The surface this binder covers is an exposed strand edge, the loop that follows it, and a helix lying alongside. It belongs to a host attachment protein from Phyllobacteriaceae, possibly a single domain of it.

Here is the target: MVNVMLNRHTWVLVADGEKALFLRNKHDMNNVQLGIIHQMHHSNPATREQGSDRPGRSSSGPGLGRSAVDDTDWHEISKKRFAKEIADELYCHAHKGEFERLIIVAPPLMLGEMRQEFHKEVSDRIVSEIPKTLTNHSTNDIQAIVEES

And here is our starting minibinder, 92 residues long: VRLADFMRVAREKWRLLEELAKRGRLRVSPYPYDDDPDAVGLLIRLSYRRNGIPNILTYSFEPDEYTGPPEEVIDEIIEEVLELIEELEEEE

Computed backbone of the complex, before any changes:
């Protein structure tokens, strides 16, 4: 049983398929207060479906007969790309020695996608995974949940 | 868009954005499509700051989302990237 210690070398990643928040303790160990130090956002294909029918862009065209399954496939591909970008970002920071311990908070599907992309330097630093979607919660709520895990 | 055409045109056309790329604010990453290795999607990564906090926005173009001559497709992507950069700077 590993107790979580939120010191300045412990990072908390809170992510879903569209957003990632990187947090660490912004104060000393006597007054832990998680704060956001970095963010990532991902624009999904649904936003582009309202784009123009210009020559440089594919339209869904009246004759294509696309199904809801095809739209779901684009969202899943987009989430895989974002998971890889998160993993690469974590690797960059781990390689620089900016954290020694990592707590990951993300929905189960996103956890699975990120695990497939983690570099060894990142995966070796993971001390806890919390299968929850907290990207729209306050930093205080995130901290309380992480400390109770 | 074919990967070889994209790589050729990208080398010729992306000088416009080279300053941002040298500052680490822009990265464009082509990626192969599993079912057609000659097709390529694009992942665009923009770095900016908001309220003193570093932010990254990623934006993807999938292989079947655009058609036409490679030069025209890349010009449209560049225009969209420039518009997005301008919007992000206005929000800072």
């Amino acid at each position: 049983m590993v107790n979580v210690m939120l010191n300045r070398h412990t990072w908390v990643l809170v992510a879903d398929g569209e957003k990632a928040l990187f947090l660490r303790n912004k104060h000393d160990m006597n007054n832990v207060q998680l704060g956001i130090i970095h963010q990532m956002h991902h624009s999904n294909p649904a936003t582009r479906e309202q784009g123009s029918d210009r020559p440089g862009r594919s339209s869904s065209g009246p004759g294509l007969g696309r199904s809801a399954v095809d739209d779901t496939d684009w969202h899943e591909i987009s989430k895989k790309r974002f998971a890889k970008e998160i993993a690469d970002e974590l690797y960059c920071h781990a390689h620089k020695g900016e954290f020694e311990r990592l707590i990951i908070v993300a929905p189960p599907l996103m956890l699975g996608e990120m695990r497939q992309e983690f570099h060894k330097e990142v995966s070796d630093r993971i001390v806890s995974e919390i299968p929850k979607t907290l990207t729209n919660h306050s930093t205080n709520d995130i901290q309380a949940i992480v400390e109770e895990s | 868009v074919r990967l070889a055409d994209f790589m050729r045109v990208a080398r010729e056309k992306w000088r416009l954005l080279e300053e941002l790329a040298k500052r680490g604010r822009l990265r464009v990453s082509p990626y192969p499509y599993d079912d057609d290795p000659d097709a390529v999607g694009l992942l665009i990564r923009l770095s900016y700051r908001r309220n003193g906090i570093p932010n990254i926005l990623t934006y993807s173009f999938e292989p079947d989302e655009y058609t036409g001559p490679p030069e025209e497709v890349i010009d449209e992507i560049i225009e969209e990237v420039l518009e997005l950069i301008e919007e992000l700077e206005e929000e800072e």

The binder's third strand pairs with the target's strand from Gln39 to Ser43, while neighbouring side chains reach the target's helix at Trp74, Arg81, Glu85 and Glu89. Every structure and effect you will meet is computed, and none has been checked by experiment. Changes are always to the binder, and each design is compared with the best so far, the baseline.

We begin with S60D and D64E. Ser60, on the pairing strand, only grazes the target's His42, Ser43 and Ser78, and Asp64, in the loop beyond, rests against its Trp74. The pair is predicted to strengthen binding and becomes the baseline. Asp60 makes a backbone hydrogen bond with Ser43, a hydrogen bond to Ser78 and a salt bridge with Arg81, while Glu64 hydrogen-bonds to Trp74. A carboxylate plausibly suits a site with a hydroxyl and a positive charge, though either change could contribute.

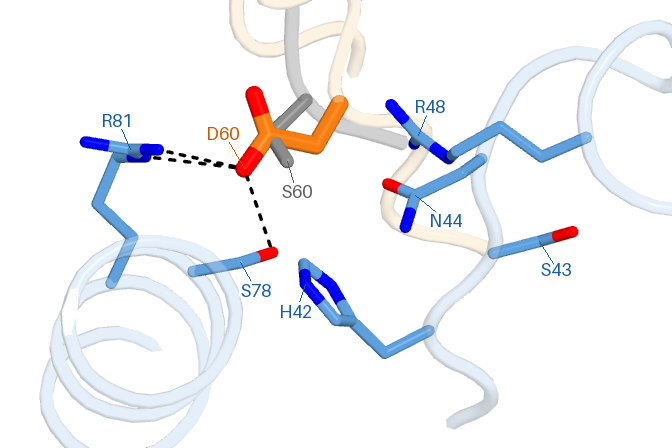
S60D, with the old side chain in gray, the new in orange, and target residues including Ser43, Ser78 and Arg81 in blue. These views use one predicted model apiece and draw its polar contacts as dashes; the description keeps to bonds found in a majority of the models.

D60S with E64P replaces both those acids, one tied to the target's Ser78 and Arg81, the other to its Trp74. This design is predicted to bind worse. Ser60 keeps only the backbone bond, and Pro64 finds no lasting partner. The lost polar contacts probably explain it, but we cannot divide the blame.

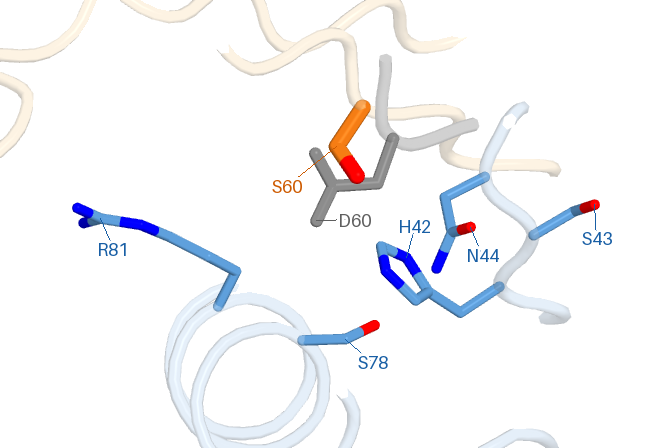
D60S, beside the target's Ser43, Ser78 and Arg81.

Now take D60R alone, putting a long, positive side chain where aspartate pairs with the target's Arg81. Predicted binding weakens sharply. The binder has no reliable placement, so we cannot read its contacts, but repulsion between the arginines is a reasonable guess.

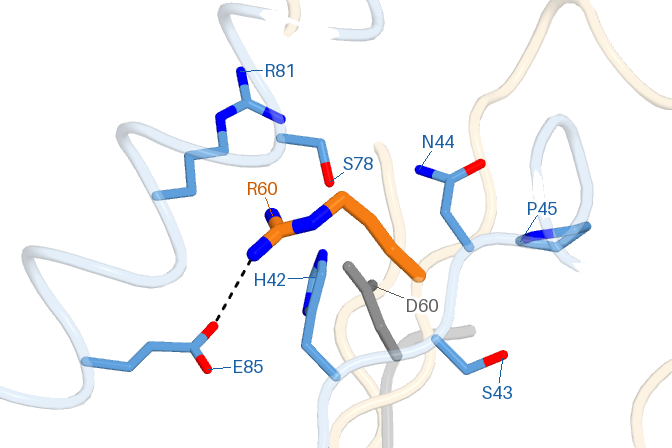
D60R, with the target's Ser78, Arg81 and Glu85.

N55P and I56V sit earlier on the strand. Asn55 hydrogen-bonds to the target's His41; Ile56 lies against its His38, Met40 and Glu89 and pairs through the backbone with Gln39 and His41. The design is predicted to bind far worse, again without a dependable pose. Proline may distort the pairing strand, and valine may fill the space less well.

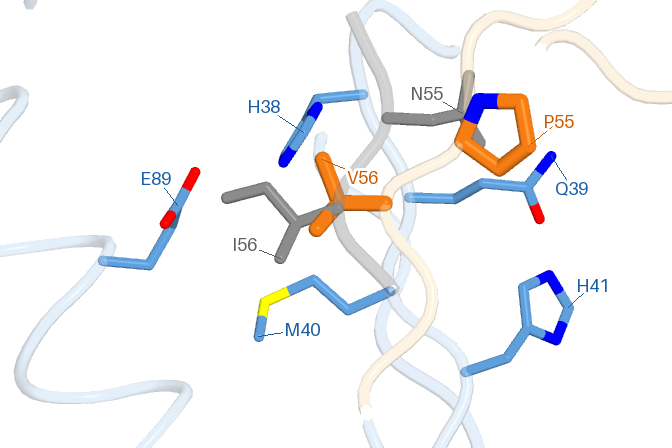
N55P and I56V, opposite the target's His38 through His41 and Glu89.

What about D60L? Leucine is shaped roughly like the aspartate that holds the target's Ser78 and Arg81, but is nonpolar. It is predicted to weaken binding greatly. The backbone bond survives and Leu60 touches Ser78, but the side-chain hydrogen bond and salt bridge are gone. Shape alone seems insufficient here.

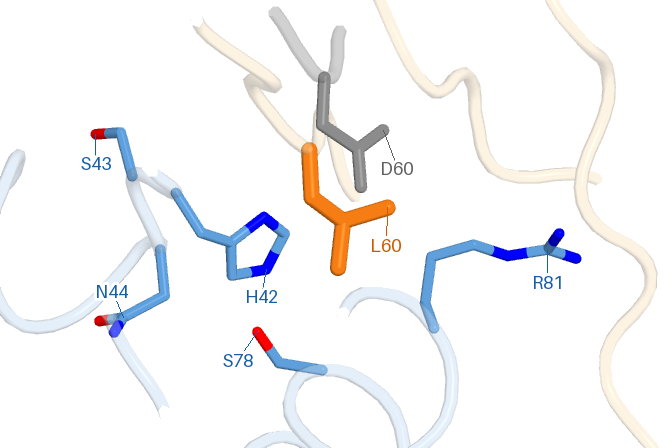
D60L, near the target's Ser78 and Arg81.

D60H offers a polar ring in place of that same link to the target's Ser78 and Arg81. The prediction is for much weaker binding. His60 hydrogen-bonds to the target's His42 and leans on Arg81, but loses the salt bridge and the backbone bond to Ser43. Taken together, these substitutions suggest that the site prefers a small, negative side chain.

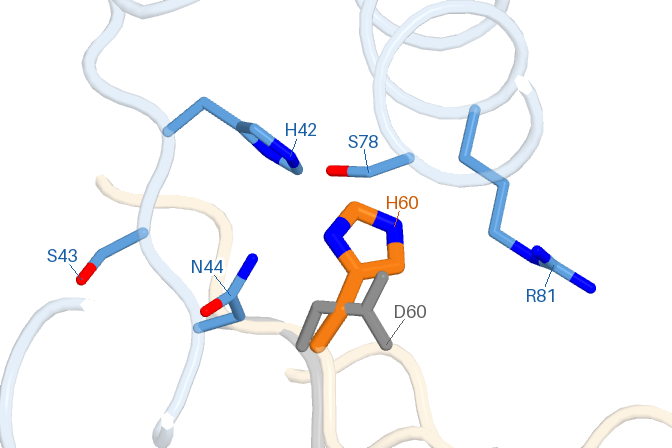
D60H, with the target's His42, Ser43 and Arg81.

With L57Y we change a strand residue that rests on the target's His41. This one is predicted to bind better, and we carry it forward. Tyr57 touches the same histidine, and the binder shifts, bringing its Asn55 against His41 too while losing some contacts elsewhere. An aromatic ring may be a better partner for histidine, although the contacts alone do not settle it.

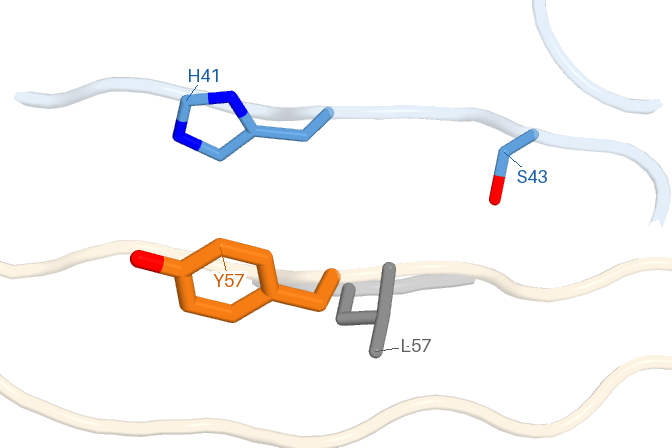
L57Y, next to the target's His41 and Ser43.

Next come R27N and P54H. Arg27, on the binder's first strand, has a salt bridge with the target's Glu85, and Pro54 makes backbone hydrogen bonds to its His38 and Gln39. Together they are predicted to weaken binding severely. Asn27 has no stable contact, His54 touches His38 but keeps only the bond to Gln39, and the pose moves. Losing the charge pair or disturbing the start of the strand could each be responsible.

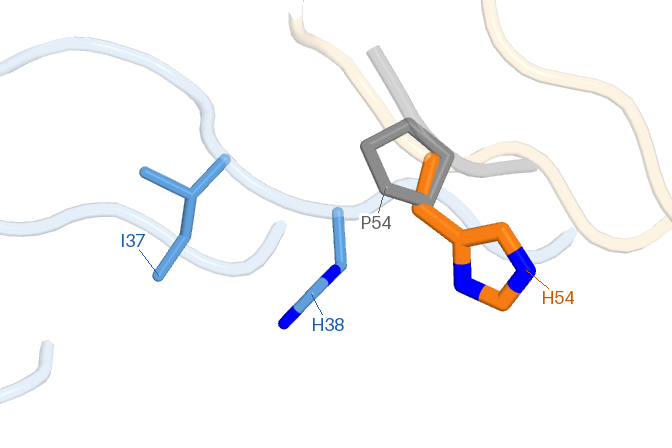
P54H, beside the target's Ile37 and His38.

Consider N55T, Y59M and E80K together. On the strand, Asn55 bonds to the target's His41 and Tyr59 just brushes its Ser43; on the binder's second helix, Glu80 forms a salt bridge with the target's Arg48. Binding is predicted to strengthen, so all three join the baseline. Thr55 hydrogen-bonds to the target's Gln39, Met59 settles against its Pro45, and Lys80 bonds to the backbone of its Ala46. Threonine generally favors strands and flexible methionine can mould to a proline ring, which may be part of the reason.

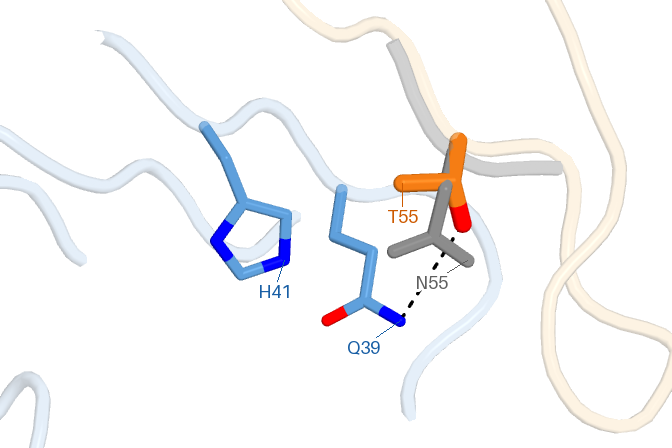
N55T, facing the target's Gln39 and His41.

T55N and M59Y restore the earlier strand residues, replacing those on the target's Gln39 and Pro45 while keeping Lys80. The result is predicted to bind worse. Asn55 bonds to His41 again and Tyr59 touches Pro45, but the binder's Ile56 loses contact with the target's Met40 and Glu89. So threonine, methionine or both appear to help, perhaps by seating the strand more snugly.

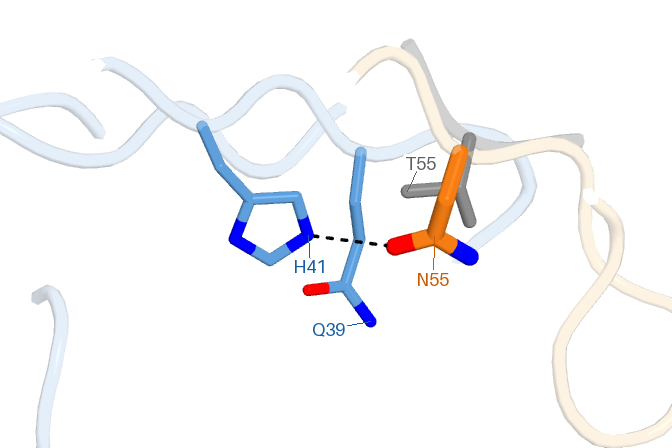
T55N, with the target's Gln39 and His41.

Our next design combines I56F, Y57H and E76Q. Ile56 nestles among the target's His38, Met40 and Glu89, Tyr57 lies on its His41, and Glu76, on the second helix, hydrogen-bonds to its Thr47 and the backbone of Arg48. These changes are predicted to weaken binding. Phe56 keeps the same partners and His57 adds a bond to Ser43, but Gln76 hardly reaches the loop, and the binder's Arg45 loses its salt bridge with Glu89. Those losses may outweigh the new bond.

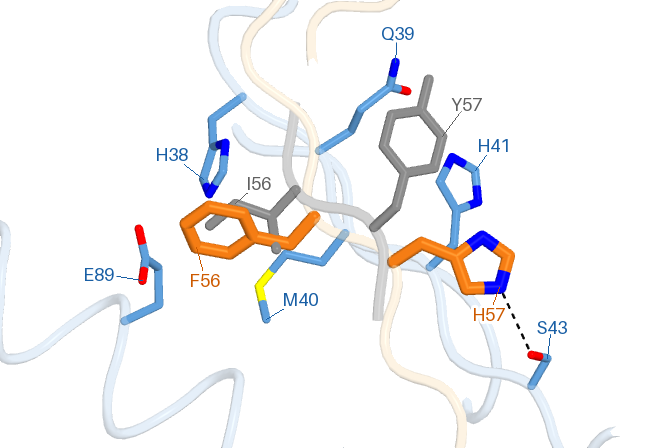
I56F and Y57H, along the target's His38 through Ser43, with Glu89.

A4E and M7R, on the first helix, and G41V, on the second strand, all replace residues with no consistent target contact. The design is predicted to bind worse. Only Val41 reaches the target, touching Arg81, and the binder's Tyr31 loses its hydrogen bond to that arginine. Crowding is possible, though the helix changes could also matter.

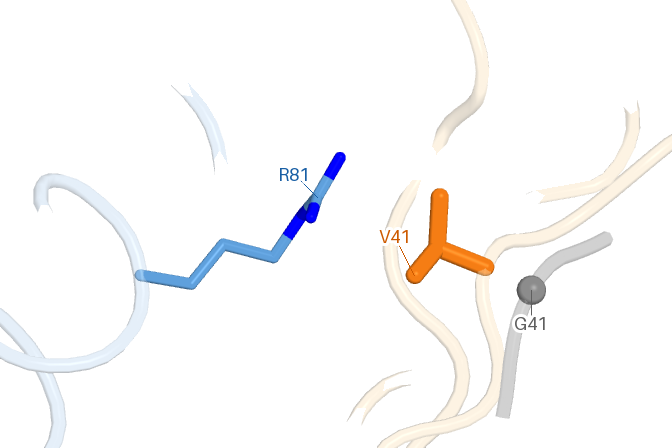
G41V, near the target's Arg81.

D38G, P63L and T67D alter loop residues that likewise stay clear of the target. Binding is predicted to weaken. None of the new side chains makes a lasting contact, yet the binder's Tyr31 and Asp60 lose their polar links to the target's Arg81. Perhaps these loops help position the residues that do bind.

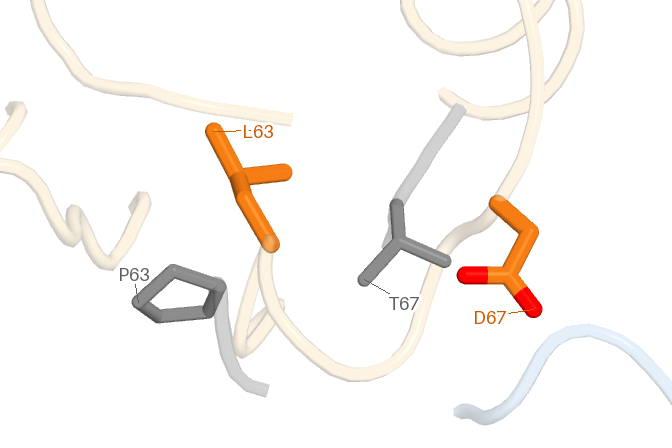
P63L and T67D, with no target residue near enough to draw.

Now we combine A21G, Y57L and D60S. Ala21, on the first helix, is off the interface; Tyr57 covers the target's His41, and Asp60 holds its Ser43, Ser78 and Arg81. This combination is predicted to bind much worse. Leu57 still touches His41, but Ser60 keeps only a bond to Ser78. That fits the preferences we saw at 57 and 60, and glycine may also loosen the helix.

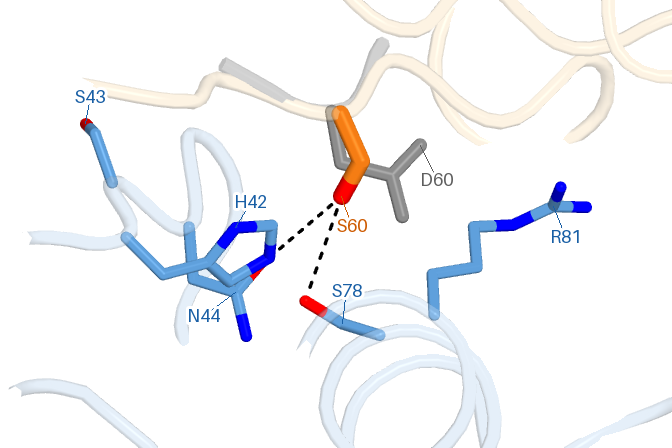
D60S, among the target's Ser43, Ser78 and Arg81.

A39R changes a loop residue with no steady partner, and R50V a second-strand residue that skims the target's Gln39 and His41. Predicted binding is essentially unchanged, and the baseline stands. Arg39 finds no partner either, and Val50 only brushes Gln39, so both probably remain peripheral.

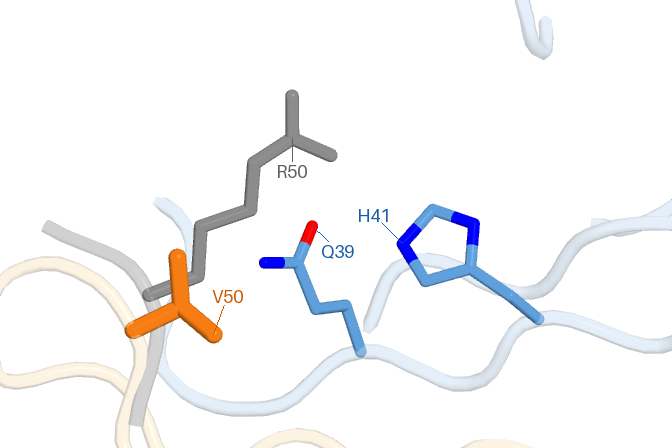
R50V, near the target's Gln39 and His41.

The best design overall carries N55T, L57Y, Y59M, S60D, D64E and E80K. It is predicted to bind far better than the start, with a confidently modelled interface.

Its sequence is: VRLADFMRVAREKWRLLEELAKRGRLRVSPYPYDDDPDAVGLLIRLSYRRNGIPTIYTMDFEPEEYTGPPEEVIDEIIEKVLELIEELEEEE

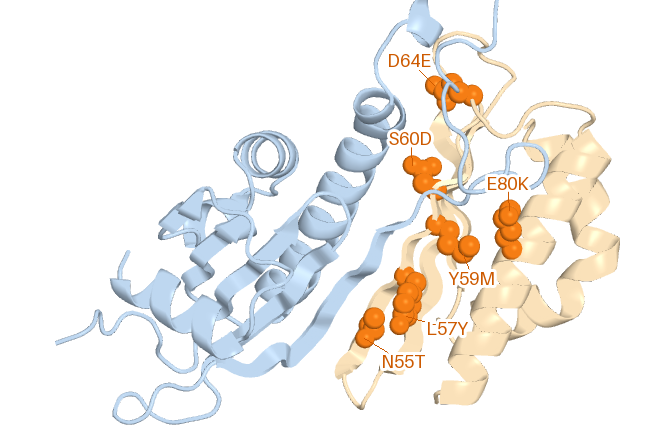
The final complex, with the target in pale blue, the binder in pale orange, and side chains that differ from the start as orange spheres.

So what does this target want? The predictions favor an intact strand from binder positions 54 to 60, paired with the target's exposed edge. The clearest preference is aspartate at 60, facing the target's Ser78 and Arg81, followed by tyrosine at 57 over its His41. With evidence only from combined changes, they also favor threonine at 55 for Gln39, isoleucine at 56 against His38 and Met40, and methionine at 59 on Pro45.

Around that strand, the favored design answers the target's helix with Tyr31 at Arg81, Arg45 at Glu89 and Glu64 at Trp74. It holds the target's Ala46 to Arg48 loop with the charged Glu65, Glu76, Glu79 and Lys80. The predictions argue against positive, greasy or bulky residues at 60 and, more tentatively, against proline at 55 or replacing Arg27 and Pro54 together. They also advise care with binder loops, even where those never touch the target.